Fitting a minibinder to a helical face of a DUF4398 protein

The surface this binder covers is mostly one helix of the DUF4398 domain-containing protein from a Planctomycetaceae bacterium. Charged side chains crowd one end of the patch, a threonine, a leucine and a histidine occupy the middle, and the far end runs through several small residues into a loop. Neighbouring helical positions add a flank of mixed charge.

Target sequence: MRTHALYLSTICLGLLATIGLAQQGGKPEEDPREKLLGLREVRLSASVALEQRVEDAYDRGLATMAERLHAAELRFEAEFEMSDHDGRVELCRKAVERARTLERHAKGLEQAGASPIPYSLAKLHRLELEIELQKLLIEQQENQ

The starting minibinder, 85 residues long: MPEQFAAFLRSGRDEVEEHADDPETLEFIRRDGDRTFERAVELLLERGVEPEDLREVVRAARRDPDYPPAVLDLAEREIERQAGR

A model of the two together, with the target as the first chain:
Amino acid sequence: MRTHALYLSTICLGLLATIGLAQQGGKPEEDPREKLLGLREVRLSASVALEQRVEDAYDRGLATMAERLHAAELRFEAEFEMSDHDGRVELCRKAVERARTLERHAKGLEQAGASPIPYSLAKLHRLELEIELQKLLIEQQENQ
Amino acid sequence: MPEQFAAFLRSGRDEVEEHADDPETLEFIRRDGDRTFERAVELLLERGVEPEDLREVVRAARRDPDYPPAVLDLAEREIERQAGR
């Protein structure tokens, strides 16, 4: 029952909020730690909005797997930087499982006749996340 | 070719079994899988695979109790939607 006007209004409000937060983070008198935290929060908000827009576009055939993976990477980096070690392990485990799904589905599409490039990109994306997870687990062992 | 569609169905079966105890991951698999099945059926029909050959793959898969009915129901719905029946 919802209309295009409702969706466009939601997108516009998200963009305005993102722009406003970025402008606030540029005050010259701020403590650098406070400015850094504010910028990280704005980056996270922007990455979430980007991922939603790319997923919606992908559903409509208007975005590629490459764009989808890039948005996922940007959101991962934003969340990762703001998480403690336990949060990073959990974030990475969830990201690996999502990456495995995308890789399998891209492989299936290649087998059905699609380009092999999306599968190759998804595989590398998954490998990068698995490498990061192993680094975190090694750090965990060394701190125990 | 119909063999490639059978491979799709097996992959879906194996993914659900692998994450049987992880509802959050299963929901992501389902949502992305719905989009993937739609695209895979489209590609196979464009390559000249007959809809009846795809239906036969689904019928064969239904004889295997390891296939979740939801995976097979989705595949069947997409075949019929795109075949126009």
């Amino acid at each position: 029952m919802r209309t295009h006007a409702l969706y466009l209004s939601t997108i516009c409000l998200g963009l305005l909020a993102t722009i406003g937060l970025a402008q606030q983070g540029g005050k010259p008198e701020e403590d650098p730690r406070e400015k850094l935290l504010g910028l990280r929060e704005v980056r996270l908000s922007a990455s979430v909005a980007l991922e939603q827009r790319v997923e919606d576009a992908y559903d409509r055939g208007l975005a590629t797997m490459a764009e989808r993976l890039h948005a996922a990477e940007l959101r991962f980096e934003a969340e990762f930087e703001m998480s403690d070690h336990d949060g990073r392990v959990e974030l990475c485990r969830k990201a690996v499982e999502r990456a495995r799904t995308l890789e399998r589905h891209a492989k299936g599409l290649e087998q059905a006749g699609a380009s092999p490039i999306p599968y190759s990109l998804a595989k590398l994306h998954r490998l990068e996340l698995e490498i990061e997870l192993q680094k975190l687990l090694i750090e965990q062992q060394e701190n125990q | 070719m119909p063999e490639q569609f059978a491979a799709f169905l097996r992959s879906g079966r194996d993914e659900v079994e692998e994450h049987a105890d992880d509802p959050e991951t299963l929901e992501f698999i389902r949502r992305d899988g719905d989009r993937t099945f739609e695209r895979a059926v489209e590609l196979l029909l464009e390559r000249g695979v007959e809809p009846e050959d795809l239906r036969e793959v689904v019928r064969a898969a239904r004889r295997d109790p390891d296939y979740p009915p939801a995976v097979l129901d989705l595949a069947e719905r997409e075949i019929e939607r795109q075949a126009g029946r």

All structures and binding outcomes described here come from computation, not from measurement.

The starting binder meets the target with two helices. On helix 1, Gln4 rests against the target's Gln111, Phe8 against Gly108 and Leu109, and Glu15 and Glu18 pair with Arg104. On helix 2, Phe28 covers the target's Arg98, Thr101 and Leu102, Asp32 and Arg35 reach the charged flank, and Leu43, Leu44 and Arg47 gather around the target's Ala112. Each variant is made from, and compared with, the best design so far, called the template. Replacements always refer to the binder.

1. Following L44Y, the target is predicted to be bound better than by the starting design. Leucine at this helix 2 position lies against the target's Ala112, and tyrosine keeps the same partner. The new contact appears elsewhere, between the binder's Phe8 and the target's His105, so the larger ring may help by adjusting how the helices sit. L44Y enters the template.

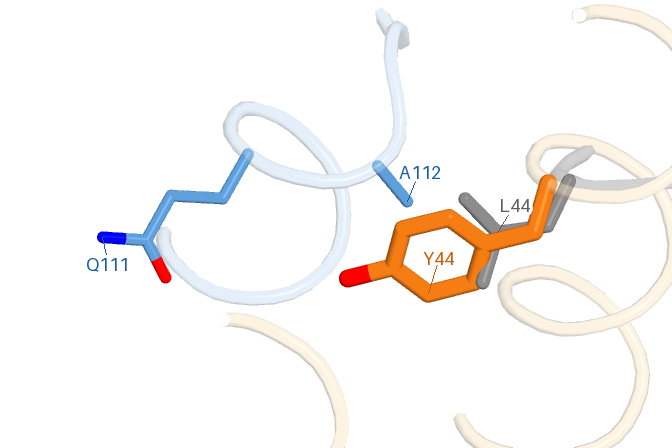
L44Y beside the target's Gln111 and Ala112, with the old side chain in gray, the new one in orange and target residues in blue. The close-ups each come from a single predicted structure, whose polar contacts are dashed; the description keeps to bonds found in a majority of the models.

2. In this binder, R35Y together with R47H sharply reduces predicted binding. In the template, Arg35 forms salt bridges with the target's Glu55 and Asp59, while Arg47, further along helix 2, hydrogen-bonds to the backbone of Gln111 and Ala112. The variant cannot be placed reliably on the target. Tyrosine lacks arginine's charge and histidine its reach, so either could be responsible.

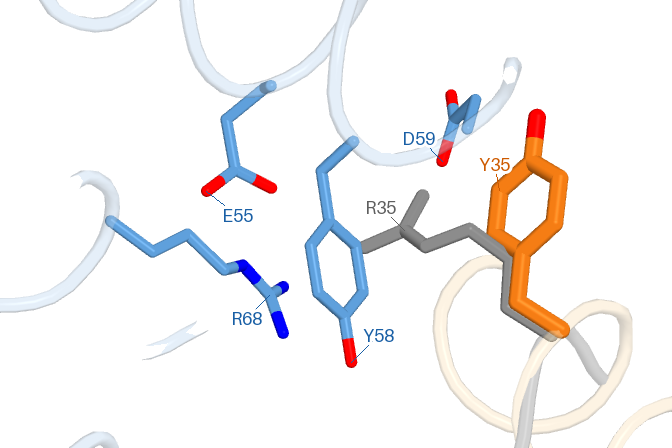
R35Y overlaid on the template's pose, near the target's Glu55, Tyr58, Asp59 and Arg68.

3. The computed affinity of the F28K variant comes out far behind the template's. Phe28, on helix 2, spreads its ring over the target's Arg98, Thr101 and Leu102, and with lysine no dependable binding arrangement emerges. A thin, charged chain is probably a poor substitute for that broad nonpolar surface.

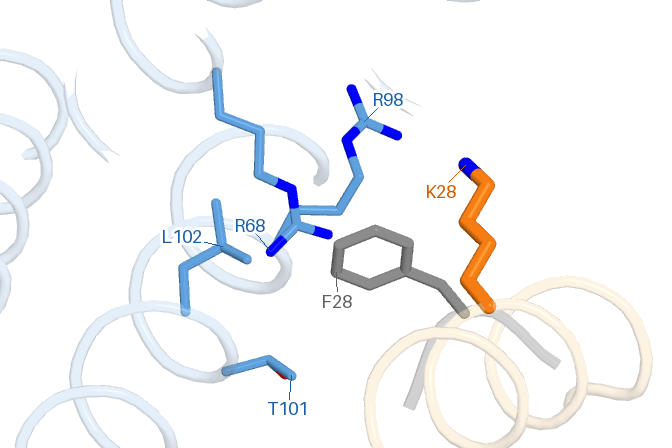
F28K superimposed on the template's pose, with the target's Arg68, Arg98, Thr101 and Leu102.

4. With R35Y and R47L, the target is expected to be bound far worse than by the template. Leucine's side chain cannot donate the hydrogen bonds that Arg47 makes to the target's backbone, tyrosine again cannot form the salt bridges of Arg35, and the binder's position becomes uncertain. Both double variants share R35Y, which might explain both losses, but neither separates the two arginines.

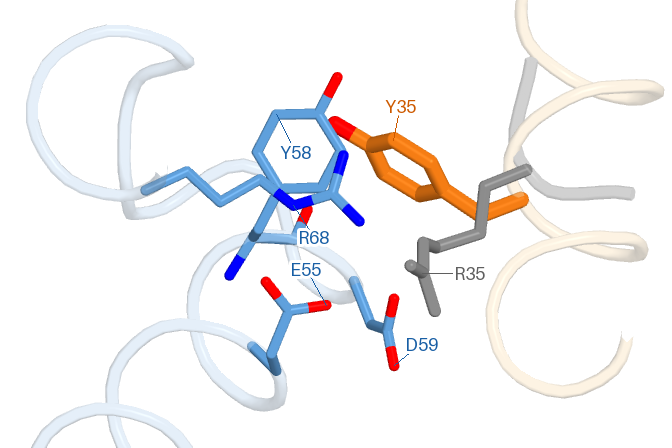
R35Y from this variant, set onto the template's pose among the target's Glu55, Tyr58, Asp59 and Arg68.

5. The T36Q replacement greatly weakens modelled binding. Thr36 sits midway along helix 2, tucked against the target's His105 and Leu109, whereas the glutamine variant gives no trustworthy complex. One plausible reading is that this spot suits a compact side chain and has little room for a longer polar one.

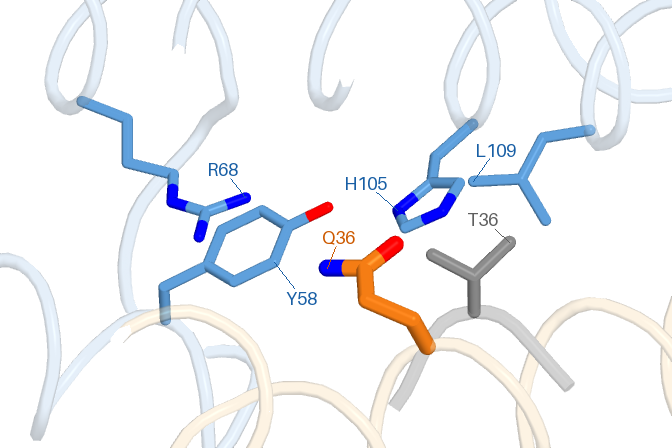
T36Q overlaid on the template's pose, with the target's Tyr58, Arg68, His105 and Leu109.

6. Set against the template, the A40F variant falls far behind in predicted affinity. Ala40, on helix 2, only grazes the target's Gly108-adjacent Leu109 and its Ala112. Such light contact can suggest a gap to fill, yet with phenylalanine the binder finds no convincing placement. A wide, rigid ring may be the wrong shape for the space.

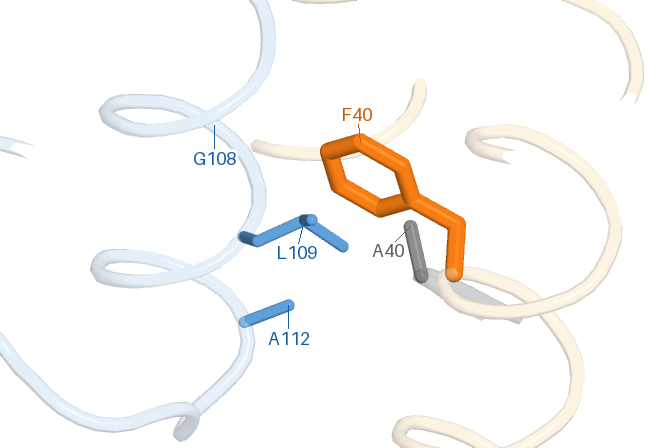
A40F next to the target's Gly108, Leu109 and Ala112.

7. After F28M, the target is predicted to be held much more weakly than by the template. Methionine keeps the position nonpolar, but no reliable arrangement replaces the ring's contacts with the target's Arg98, Thr101 and Leu102. Hydrophobicity alone seems insufficient, which points to the size or flatness of phenylalanine.

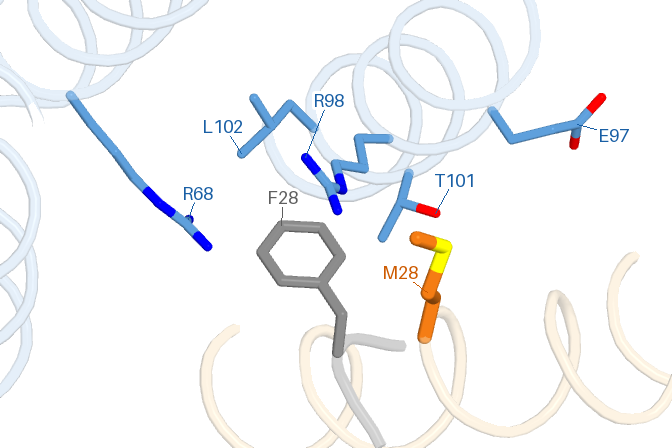
F28M among the target's Arg68, Glu97, Arg98, Thr101 and Leu102.

8. In this binder, Q4I cuts computed binding severely. Gln4 lies near the start of helix 1 against the target's Gln111, and with isoleucine the binding geometry is unresolved. The single original contact hardly explains so large a loss. Isoleucine is nonpolar and branches close to the backbone, and either property might matter.

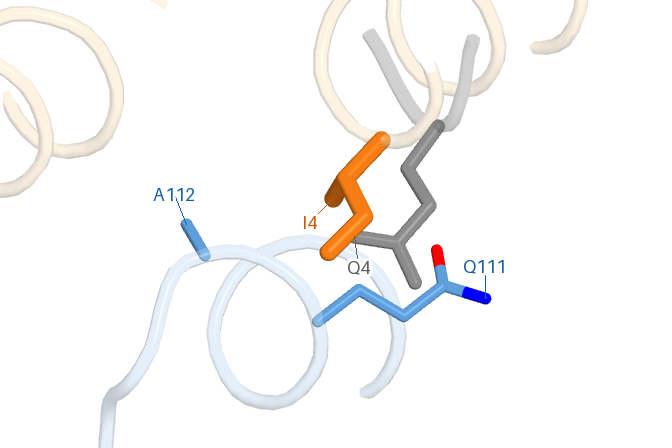
Q4I beside the target's Gln111 and Ala112.

9. The expected affinity of the F28R variant trails the template's by a wide margin. Arginine has a flat tip, but it would bring positive charge to where the ring meets the target's Arg98, and the complex is again poorly defined. Since neutral methionine also fares badly, loss of the aromatic ring is the simplest explanation for all three replacements.

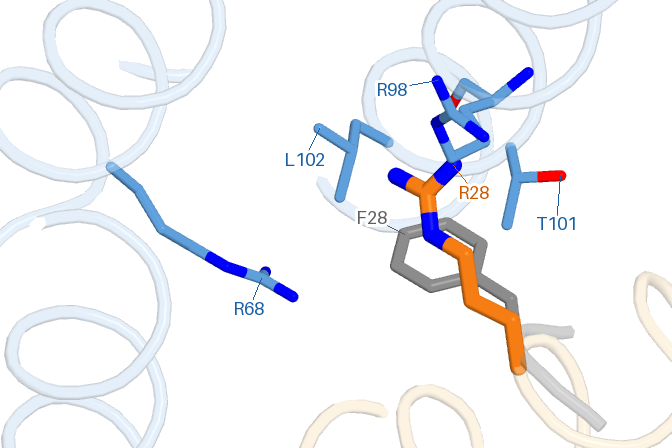
F28R laid over the template's pose, near the target's Arg68, Arg98, Thr101 and Leu102.

10. Following R39M, the target is predicted to be bound about as well as by the template. Arg39, on helix 2, leans on the target's Leu109 without forming a salt bridge, and methionine does likewise. This arginine probably contributes through its hydrocarbon stem, which methionine can imitate. With no clear gain, the template keeps Arg39.

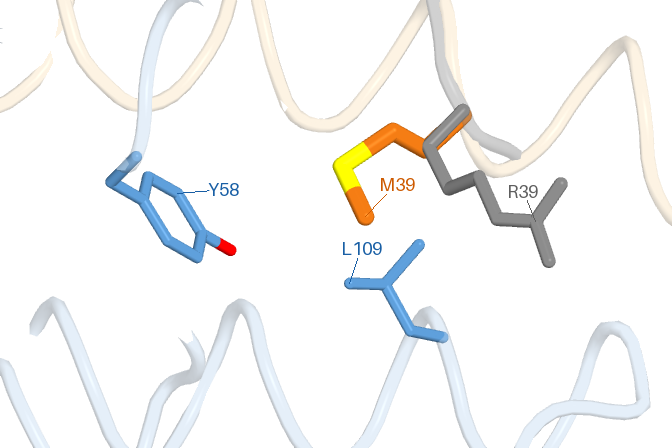
R39M with the target's Tyr58 and Leu109.

11. The D32E replacement strongly boosts predicted binding. Asp32, on helix 2, forms a salt bridge with the target's Arg68 and both touches and hydrogen-bonds to His105. Glutamate gives up that hydrogen bond but keeps the salt bridge, and now lies against Thr101 and Leu102 as well as His105. Its extra methylene group appears to add enough packing to outweigh a close approach to the target's negative Glu55. D32E joins the template.

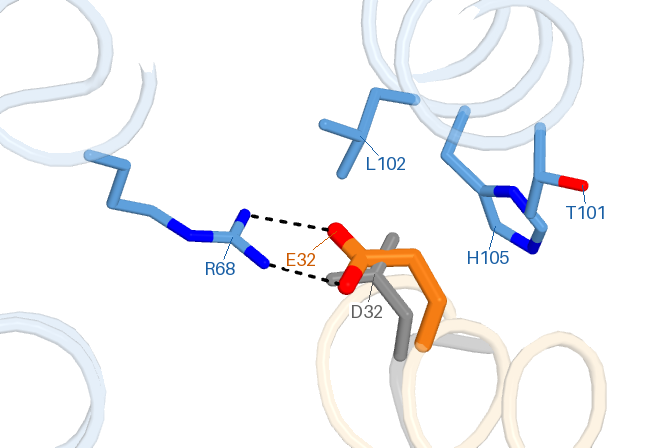
D32E with the target's Arg68, Thr101, Leu102 and His105.

12. The modelled affinity of the variant carrying F8N and R47Y comes out far below the template's. By now Phe8, on helix 1, contacts the target's Arg104, His105 and Gly108, with a backbone hydrogen bond to Arg104, and Arg47 still bonds to the backbone of Gln111 and Ala112. The variant has no credible docked position. Asparagine offers less packing surface and tyrosine fewer hydrogen-bond donors, but their effects cannot be separated.

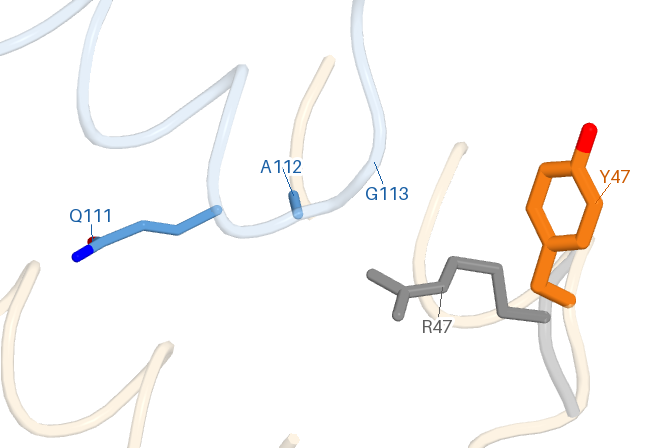
R47Y superimposed on the template's pose, by the target's Gln111, Ala112 and Gly113.

13. With T25M and A40Q, both on helix 2, the target is expected to be bound better than by the template. Thr25 has no lasting contact, whereas methionine reaches the target's Glu97 and Arg98. Gln40 settles against Gly108 and Ala112, perhaps because it can bend where phenylalanine cannot, and the binder's Leu43 gains contact with the target's Gly113. Either replacement could supply the benefit, and both are carried forward.

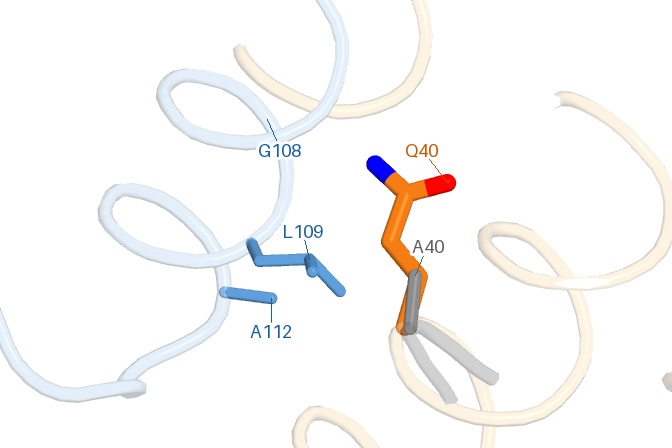
A40Q facing the target's Gly108, Leu109 and Ala112.

14. In this binder, Q4T greatly reduces predicted binding. Threonine still touches the target's Gln111, but the binder shifts: Phe8 loses its backbone hydrogen bond to Arg104 and its contact with His105, and Leu43 leaves Gly113. Threonine and isoleucine both branch at the first side-chain carbon, a shape helices tend to disfavor, so both may disturb the start of helix 1.

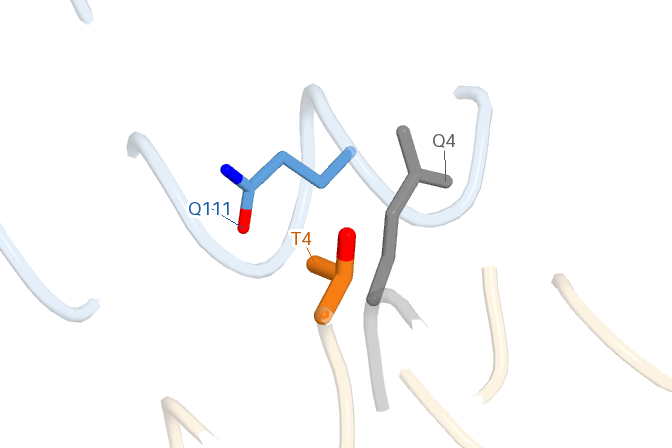
Q4T next to the target's Gln111.

15. The computed affinity of the E17R variant comes out roughly even with the template's. Neither glutamate nor arginine at this helix 1 position keeps in contact with the target, which probably explains why reversing the charge matters so little. The template stays unchanged.

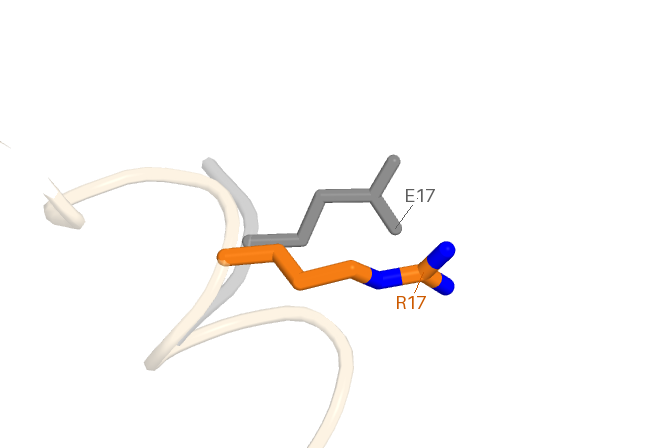
E17R, with no target residue near enough to be drawn.

16. Following F8Y, the target is predicted to be bound worse than by the template. Tyrosine retains phenylalanine's contacts with the target's Arg104, His105 and Gly108 and adds a hydrogen bond to His105, so the contacts do not explain the decline. Taking the hydroxyl out of water may cost more than that bond repays. Phe8 stays.

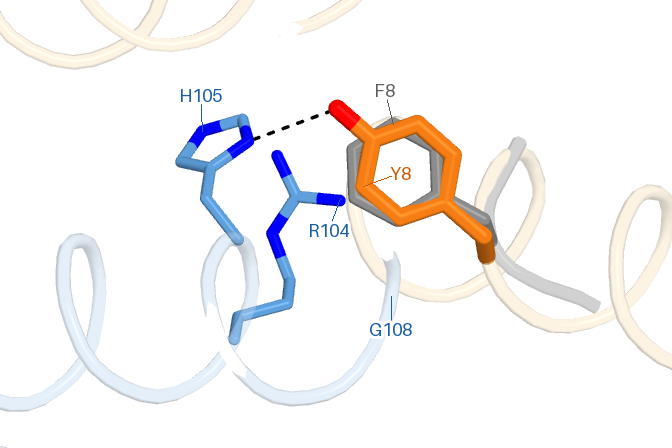
F8Y with the target's Arg104, His105 and Gly108.

17. Together, G12E and E17R improve modelled binding. Gly12, on helix 1, scarcely reaches the target's Arg104, while glutamate forms a salt bridge with it and a hydrogen bond to His105. In exchange, the binder's Phe8 loses its contacts with Arg104 and Gly108. Arg17 still has no steady partner and makes little difference alone, so G12E is the likely source of the gain. Both replacements are kept.

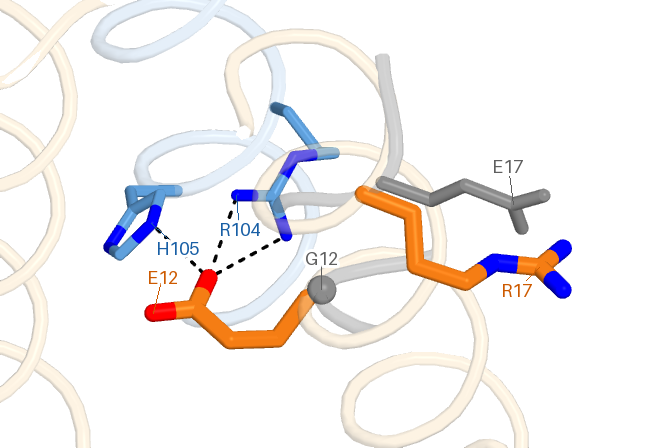
G12E and E17R, with the target's Arg104 and His105.

The best design overall is variant 17, which carries G12E, E17R, T25M, D32E, A40Q and L44Y. It is predicted to bind far better than the starting design, and its interface is modelled with confidence.

Final sequence: MPEQFAAFLRSERDEVREHADDPEMLEFIRREGDRTFERQVELYLERGVEPEDLREVVRAARRDPDYPPAVLDLAEREIERQAGR

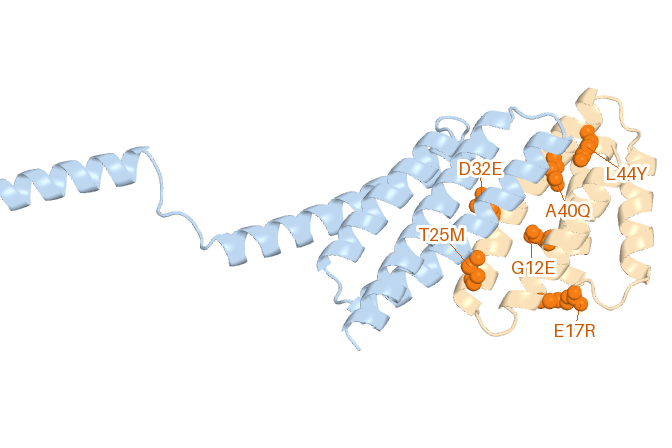
The whole final complex, with the target in pale blue, the binder in pale orange and side chains that differ from the start as orange spheres.

For this target, the predictions favor a binder whose helix 2 centres on Phe28 and Glu32: an aromatic ring over the target's Arg98, Thr101 and Leu102, and an acid long enough to pack beside it while pairing with Arg68. Compact Thr36 suits the target's His105 and Leu109, and position 39 accepts either arginine or methionine. Flexible Met25 and Gln40, favored as a pair, extend the contact, and tyrosine is preferred to leucine at position 44.

Around that core, the predictions favor matched polar partners. The binder's Glu12 and Glu15 meet the target's Arg104, Arg35 meets Glu55 and Asp59, and Arg47 bonds to the backbone where the target's helix ends. Helix 1 does best with glutamine at position 4 and phenylalanine at position 8. The changes to avoid are removing the ring at 28, replacing Arg35 and Arg47 together, and introducing isoleucine or threonine at 4, tyrosine at 8, glutamine at 36 or phenylalanine at 40.